Q: What is the target, and how does the starting design sit on it?

A: The target is a RelE/ParE family toxin from a type II toxin-antitoxin system in Runella, and the binder is a nanobody, numbered sequentially along its chain. The structures and binding outcomes here are computed, so they are plausible estimates rather than measurements.

Target: MAKARLTKEAREDLENIFFELSEYSDAYAKDWTDDFFHQMELLEKFPHLGKIVAKMQMKSLREILVGKYNVTYAVSEEDILVLAIRHSSLK

Starting nanobody: QVQLQESGGGLVQAGGSLRLSCAVSGITSSDYNMYWYRQAPGKQRELVAIIYKGDITFYADSAKGRFTISRDNTKNTVYLQMDNLKPEDTAVYYCNAYRDSRDYWGQGTQVTVSS

This is the structural model for those sequences.
Amino acid sequence: MAKARLTKEAREDLENIFFELSEYSDAYAKDWTDDFFHQMELLEKFPHLGKIVAKMQMKSLREILVGKYNVTYAVSEEDILVLAIRHSSLK
Amino acid sequence: QVQLQESGGGLVQAGGSLRLSCAVSGITSSDYNMYWYRQAPGKQRELVAIIYKGDITFYADSAKGRFTISRDNTKNTVYLQMDNLKPEDTAVYYCNAYRDSRDYWGQGTQVTVSS
Repeated sequence: MAKARLTKEAREDLENIFFELSEYSDAYAKDWTDDFFHQMELLEKFPHLGKIVAKMQMKSLREILVGKYNVTYAVSEEDILVLAIRHSSLK
Repeated sequence: QVQLQESGGGLVQAGGSLRLSCAVSGITSSDYNMYWYRQAPGKQRELVAIIYKGDITFYADSAKGRFTISRDNTKNTVYLQMDNLKPEDTAVYYCNAYRDSRDYWGQGTQVTVSS
């Protein structure tokens, strides 16, 4: 079974997102974060669920959408490494 | 059925330490995102610390470097270790469990830090 981990940068992204959302709505921040971890559980079962990143030819680099955030991750055999969590309107 | 029972609060001098406990029953705490909040008199309730599934932890700026959240799954208990306490940490501290729109709260434990 694949195990999902977050890089230091992805953990910081998640933390920043939670606190930004919680200033707006505590309930929304909790809901979004809960959905994020549900999606991580899903990726552990289906590592290739995310689409391949369009600008790269590394088939193991993939992306899913959680709410309005793109979650970029790498797949290596049975390991999943979340690299970044970025608002979909950012470039 | 589901109960979160905080304990470990009390009166402590500035610079001191306390460890809060949140005993969880009716659910398995490791299946939930677990939070500590606090509310000082006349203030809005504010987040202090988070422990997620997989023991990922985050801290509010006011708690970073001084507070540590942890979990003991064998006791179904979540802890908040509070070091270098300051009078502004005086508040009622609440344990909170959240998953799938299920939102459980404890009754709170008073922490009072004297100068």

The nanobody lies across a helical face. Its Tyr35, Leu47 and Ile50 meet target Phe18, while CDR2 reaches target Phe37 and Glu41. Framework Tyr37 hydrogen-bonds to target Asp26 and Lys30, and CDR3 runs along the target from Lys30 to Glu41.

Q: What comes of Asp55→Trp and Thr57→Ser in CDR2, with Tyr98→Phe in CDR3? Only Tyr98 has lasting contacts, lying against target Lys30, Asp31 and Asp34 and hydrogen-bonding to Asp31.

A: Predicted binding is essentially unchanged, so the start remains the working design. Trp55 reaches target Leu6 and Phe37, while Phe98 keeps the same neighbors without the hydrogen bond. Gains and losses may cancel.

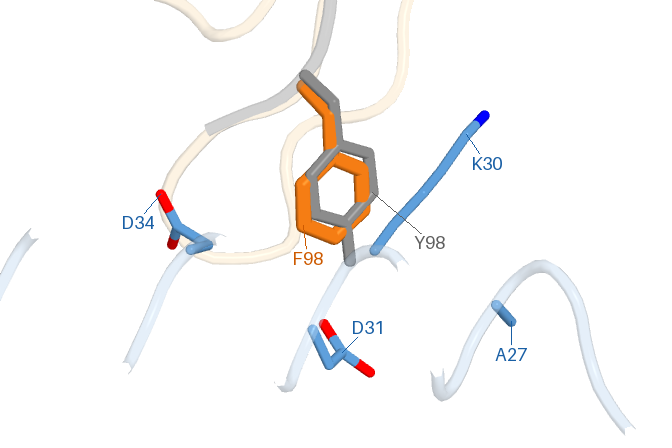
Tyr98→Phe beside target Lys30, Asp31 and Asp34, with the old side chain gray, the new one orange and target residues blue. The close-ups each come from a single predicted structure, whose polar contacts are dashed; the text counts only contacts that most of the models share.

Q: And Tyr52→Asn with Asp103→Arg? Tyr52 rests on target Thr33 and Phe37, and Asp103 in CDR3 forms a salt bridge with target Lys30.

A: The variant ranks far lower and is dropped. It has no reliable modelled placement. Losing a ring beside Phe37 could hurt, as could putting a positive charge near Lys30.

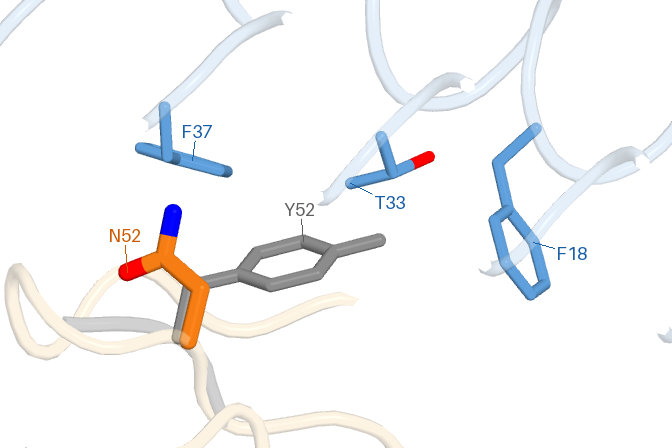
Tyr52→Asn laid onto the earlier pose, near target Phe18, Thr33 and Phe37.

Q: What about Ile50→Val with Asp55→Trp? Ile50 touches target Phe18, while Asp55 has no regular partner.

A: This pair is predicted to impair binding and is set aside. Neither new residue holds a contact, so the shorter valine seems to give up Phe18 with nothing gained in return.

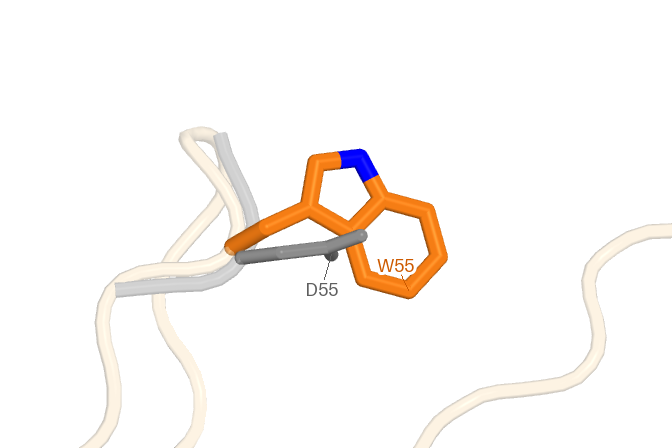
Asp55→Trp, with no target residue close enough to be drawn.

Q: Next come Lys53→Arg, Phe58→Ile and Asn96→Ala. Lys53 pairs with target Glu41, Phe58 covers target Arg11, Leu14 and Glu15, and Asn96 hydrogen-bonds to target Lys30.

A: The rank is about level, and the working design stays. Arg53 bridges target Asp34 and Glu41, and Tyr52 reaches target Leu14. That may offset Ile58 touching only Glu15, and Lys30 losing its hydrogen bonds from binder positions 37 and 96.

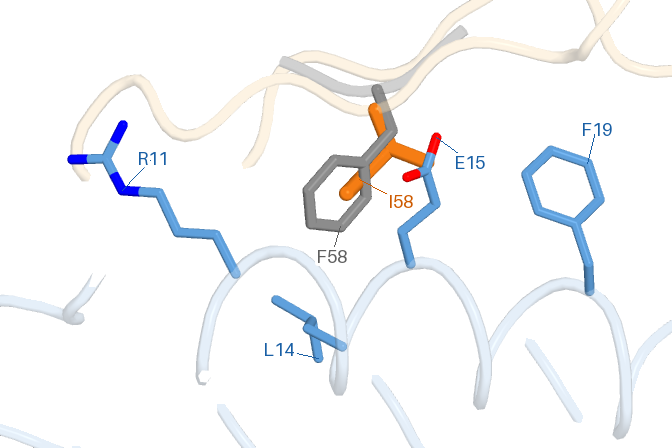
Phe58→Ile near target Arg11, Leu14, Glu15 and Phe19.

Q: How do Ser29→Ala, Tyr52→Leu and Asp100→Asn fare? Ser29 in CDR1 is away from the target, and Tyr52 meets target Thr33 and Phe37. Asp100 hydrogen-bonds to target His38 and, through backbone, to the like-charged target Asp34.

A: Predicted binding holds steady, and nothing is carried forward. Leu52 keeps tyrosine's partners and adds target Leu14, suggesting that nonpolar bulk serves here. Asn100 removes the repulsion but loses the His38 bond.

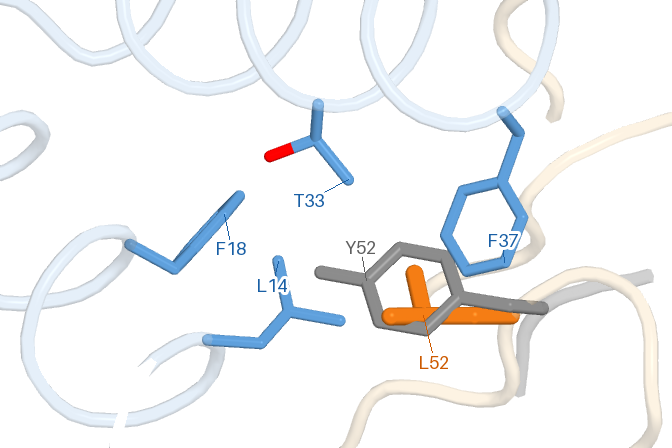
Tyr52→Leu among target Leu14, Phe18, Thr33 and Phe37.

Q: What of Lys53→Arg, Asp100→Thr and Asp103→Leu? The old residues engage target Glu41, Asp34 and His38, and Lys30, respectively.

A: Predicted binding is much weaker, so these are discarded. No dependable arrangement emerges. Arg53 appears in an earlier neutral step, so suspicion falls on the lost aspartates, particularly the one pairing with Lys30.

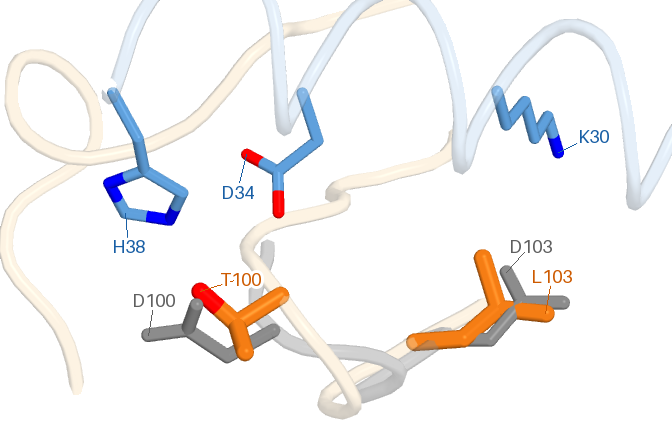
Asp100→Thr and Asp103→Leu laid onto the earlier pose, near target Lys30, Asp34 and His38.

Q: Suppose Tyr98→Phe comes with Ser101→Val? Tyr98 hydrogen-bonds to target Asp31 and lies along Lys30 and Asp34, while Ser101 only grazes Asp31.

A: The pair ranks lower and is not kept. Phe98 stays in place without the hydrogen bond, Val101 finds no partner, and binder Tyr37 loses target Lys30. Removing both hydroxyls near an aspartate may be costly.

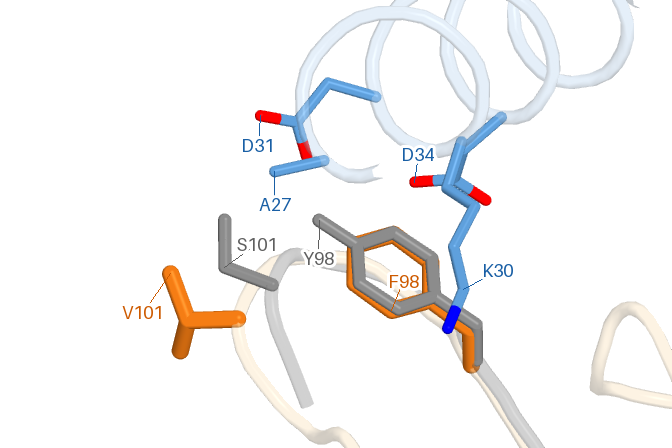
Tyr98→Phe and Ser101→Val near target Lys30, Asp31 and Asp34.

Q: And Tyr59→Asn with Asp103→Phe? Tyr59 brushes target Glu15 and Phe19, and Asp103 has its salt bridge to target Lys30.

A: These are predicted to impair binding severely, and the working design stands. The nanobody's position becomes uncertain. Loss of the salt bridge is again a plausible cause, though Asn59 may contribute.

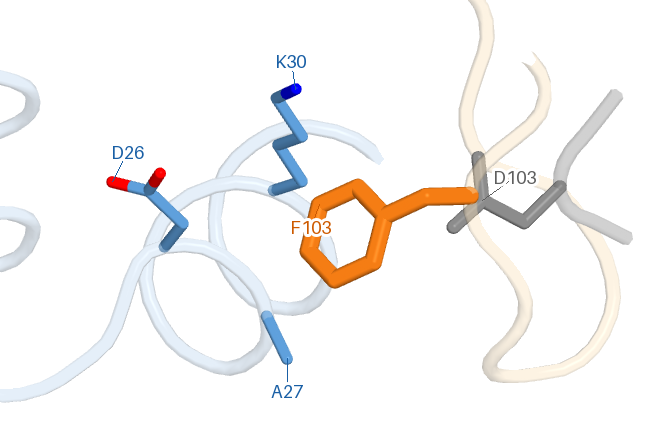
Asp103→Phe near target Asp26, Ala27 and Lys30.

Q: What happens with Tyr52→Ser and Phe58→Tyr? The first ring touches target Thr33 and Phe37, the second target Arg11, Leu14 and Glu15.

A: The rank falls sharply, so neither stays. The pose shifts: Tyr58 hydrogen-bonds to Glu15 and Ser52 keeps only Phe37. Binder Tyr37 loses its hydrogen bonds, Ile50 leaves target Phe18, and binder Asp61 nears the like-charged Glu15. The new polar contacts apparently cannot repay that disruption.

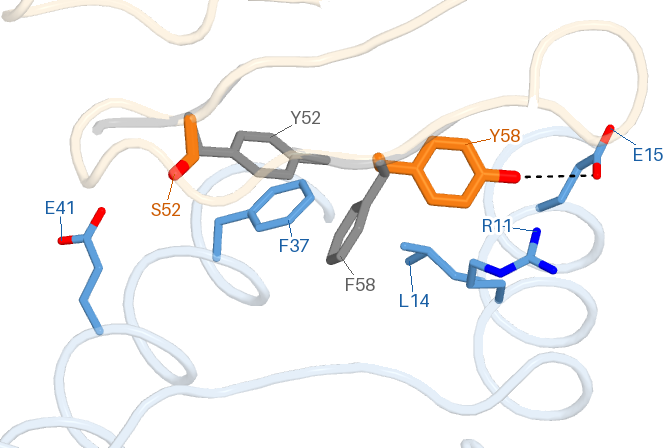
Phe58→Tyr and Tyr52→Ser, with the old binder laid onto the new pose, near target Arg11, Leu14, Glu15, Phe37 and Glu41.

Q: Now Ile50→Val, Tyr52→Phe and Asp55→Trp? Ile50 meets target Phe18, Tyr52 meets target Thr33 and Phe37, and Asp55 is unengaged.

A: Predicted binding is stronger, and this becomes the working design. Phe52 adds Phe18 to its partners, Val50 retains Phe18, and Phe58 gains target Phe19. Trp55 has no stable contact. The other two changes ranked lower on their own, so Tyr52→Phe makes the difference in this setting, probably because a ring without a hydroxyl fits better between the target's phenylalanines.

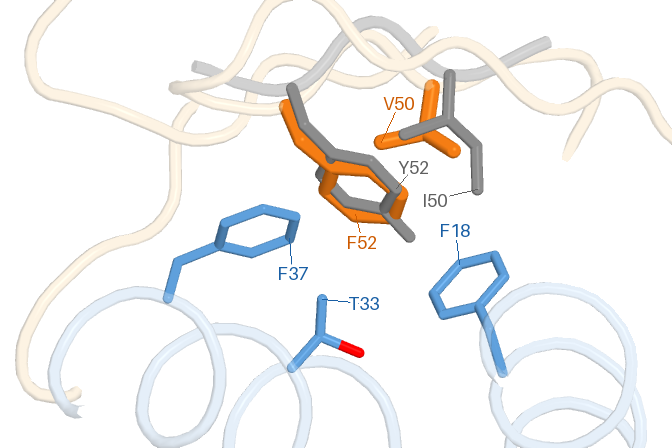
Tyr52→Phe and Ile50→Val beside target Phe18, Thr33 and Phe37.

Q: From there, what about Asn33→Lys, Val50→Thr and Lys53→Ile? Asn33 in CDR1 skims target Thr33, Asp34 and Phe37. Val50 touches target Phe18, and Lys53 meets target Phe37 and Glu41.

A: This set ranks much lower and is dropped. Lys33 forms a salt bridge with Asp34, but binder Asp100 loses its backbone bond there. Ile53 keeps only Phe37, and Thr50 hardly reaches Phe18. Crowding at Asp34 or a polar group beside Phe18 could be responsible.

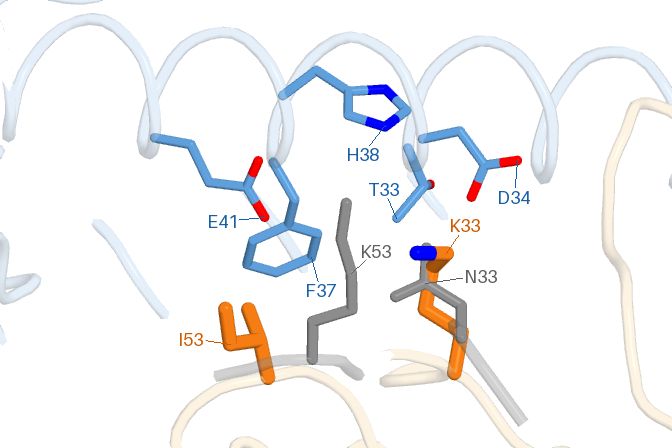
Lys53→Ile and Asn33→Lys near target Thr33, Asp34, Phe37 and Glu41.

Q: And Val50→Ile, Phe52→Tyr and Phe58→Leu? Val50 and Phe52 share target Phe18, Phe52 also meets Thr33 and Phe37, and Phe58 spans target Arg11, Leu14, Glu15 and Phe19.

A: Much weaker binding is predicted, leaving the working design as it is. Tyr52 hydrogen-bonds to target Glu41, but neither it nor Ile50 holds Phe18, and Leu58 misses Phe19. Losing cover over these aromatic residues is the likely cost.

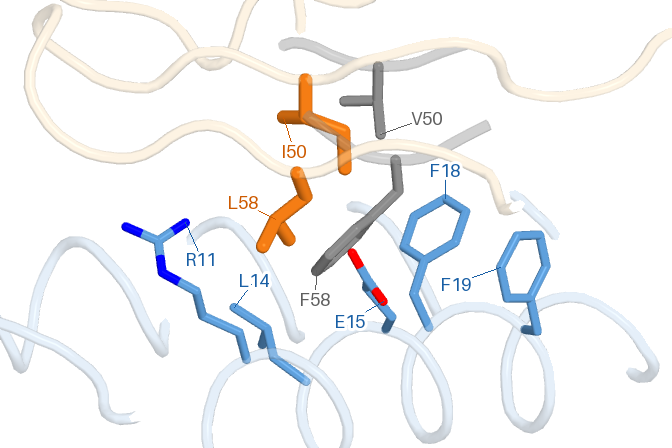
Phe58→Leu and Val50→Ile near target Leu14, Glu15, Phe18 and Phe19.

Q: How about Gly54→Asp, Thr57→Ser and Tyr98→Phe? Gly54 grazes target Phe37, Thr57 has a backbone hydrogen bond to target Arg11, and Tyr98 sits by target Lys30 and Asp34, bonded to Asp31.

A: Together they are predicted to improve binding, and all three join the working design. Asp54 has no partner, Ser57 keeps the backbone bond, and Phe98 loses only its hydrogen bond. Meanwhile, Trp55 settles against target Ala4, Leu6 and Phe37. The loop may now present tryptophan better, though no single change can be credited.

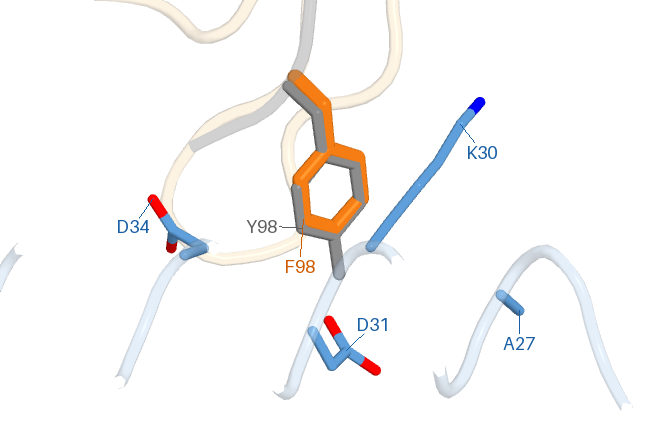
Tyr98→Phe beside target Lys30, Asp31 and Asp34.

Q: What do Ser29→Ala and Arg102→Asp do? Neither old residue keeps contact with the target.

A: They rank lower and are left out. The new residues make no contact either, yet Trp55 slips off target Ala4, Leu6 and Met40. The contacts do not explain this distant effect.

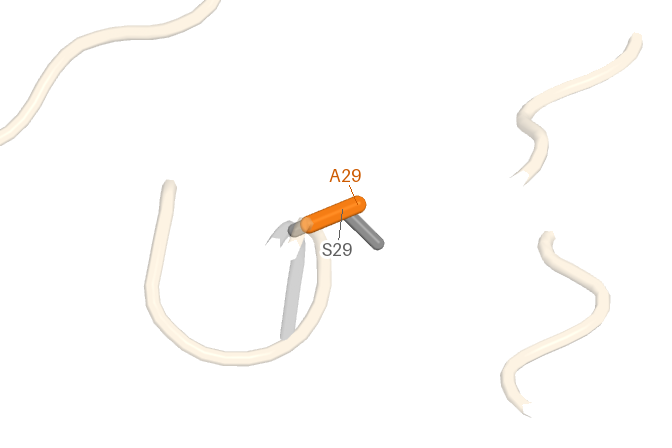
Ser29→Ala, with no target residue near enough to show.

Q: Then Tyr35→Trp, Phe58→Tyr and Ser101→Asn? Tyr35 lies against target Phe18 and Lys30, Phe58 against target Leu14, Glu15 and Phe19, and Ser101 just reaches target Asp31.

A: Predicted binding drops steeply, and none is adopted. The complex has no trustworthy pose. Tryptophan may be too large at this central position, and Tyr58 also features in an earlier steep drop.

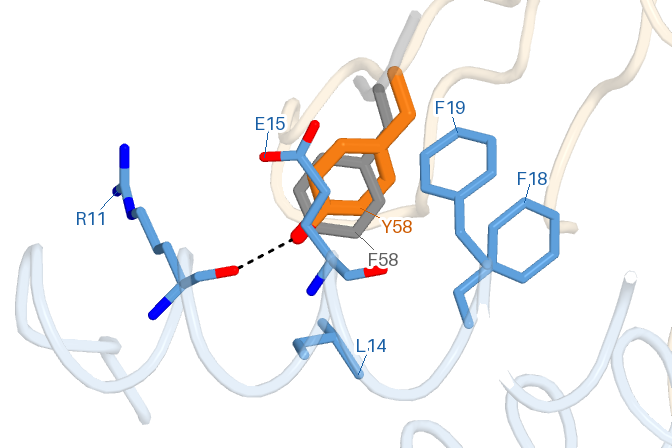
Phe58→Tyr near target Leu14, Glu15, Phe18 and Phe19.

Q: What about Ile56→Thr, Asp100→Arg and Asp103→Tyr? Ile56 touches target Arg11, Asp100 has its backbone bond to target Asp34, and Asp103 pairs with target Lys30.

A: The variant ranks far lower and is discarded, with no clear placement to inspect. Every replacement of Asp103 has gone this way, which points to its negative charge, although other changes always accompany it.

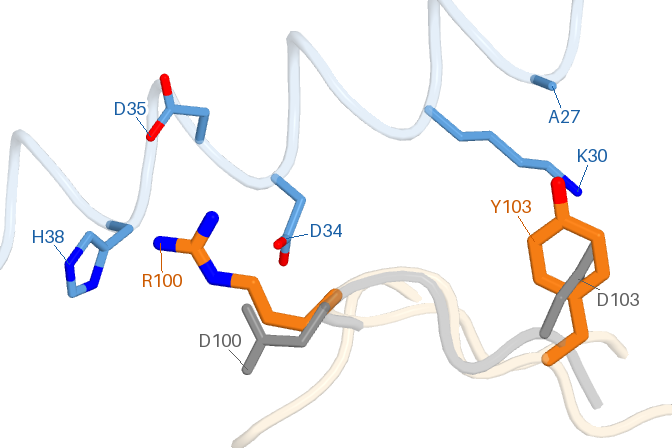
Asp100→Arg and Asp103→Tyr laid onto the earlier pose, near target Lys30, Asp34 and His38.

Q: And Ser29→Ala with Lys53→Gly? Ser29 is free of the target, while Lys53 forms salt bridges with target Asp34 and Glu41.

A: Stronger binding is predicted, and both enter the working design. Neither new residue touches the target, but binder Asn33 now hydrogen-bonds to Asp34, Arg99 bonds to target His38, and Phe58 reaches target Phe18. Glycine may let its neighbors settle closer, though its effect is not separated from that of Ala29.

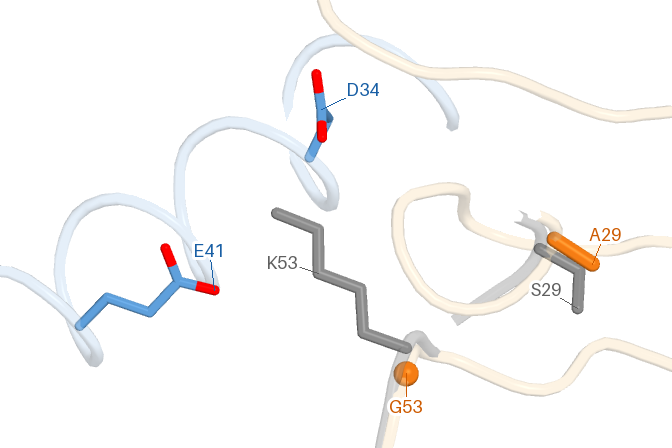
Lys53→Gly and Ser29→Ala, with target Asp34 and Glu41.

Q: What follows from Trp55→Asp and Phe98→Tyr? Trp55 covers target Ala4, Leu6, Phe37 and Met40, and Phe98 lies along target Lys30, Asp31 and Asp34.

A: These reversions are predicted to impair binding and are not kept. Tyr98 regains its bond to Asp31, and Asp55 makes a backbone bond to target Arg11. Those probably cannot replace tryptophan's nonpolar coverage, and the Asn33 bond and Phe58's contact with target Phe18 also disappear.

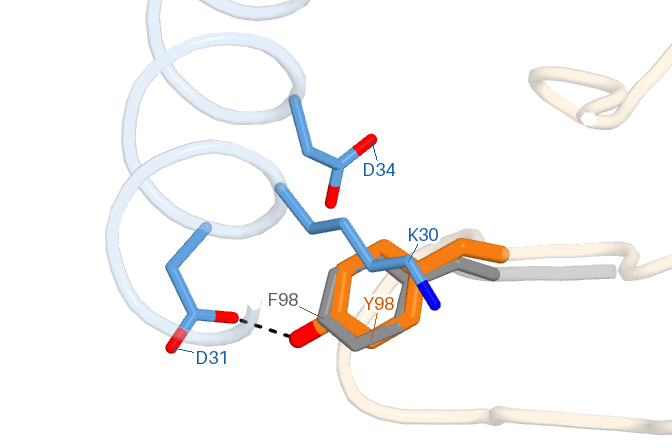
Phe98→Tyr beside target Lys30, Asp31 and Asp34.

Q: Which design ranks highest overall?

A: The one carrying Ser29→Ala, Ile50→Val, Tyr52→Phe, Lys53→Gly, Gly54→Asp, Asp55→Trp, Thr57→Ser and Tyr98→Phe. It ranks far above the start, with a confidently predicted interface.

Final nanobody: QVQLQESGGGLVQAGGSLRLSCAVSGITASDYNMYWYRQAPGKQRELVAVIFGDWISFYADSAKGRFTISRDNTKNTVYLQMDNLKPEDTAVYYCNAFRDSRDYWGQGTQVTVSS

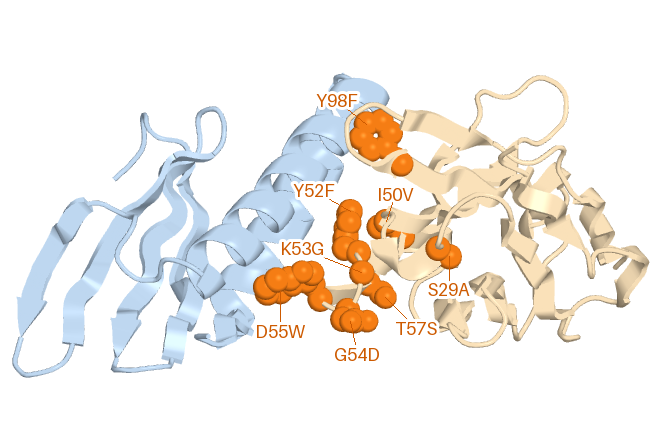
The final complex, with the target pale blue, the binder pale orange and side chains that differ from the start as orange spheres.

Q: So what does this target want from a binder?

A: The predictions favor nonpolar cover over target Phe18, Phe19 and Phe37, supplied by binder Leu47, Val50, Phe52 and Phe58 alongside Tyr35. Trp55 extends that cover to target Ala4, Leu6 and Met40 when the surrounding loop permits, and position 53 can do without a side chain.

They also favor a polar anchor around target Lys30, with a negative charge at binder 103, a hydrogen bond from Asn96, and rings at 35, 37 and 98. Binder Asn33, Arg99 and Asp100 supply hydrogen bonds to target Asp34 and His38.

They disfavor replacing Asp103, small polar residues at 52, a hydroxyl at 50 or 58, and extra bulk at 35, though each was tried only alongside other changes. A new hydrogen bond or salt bridge does not appear to repay lost contact with the target's aromatic patch.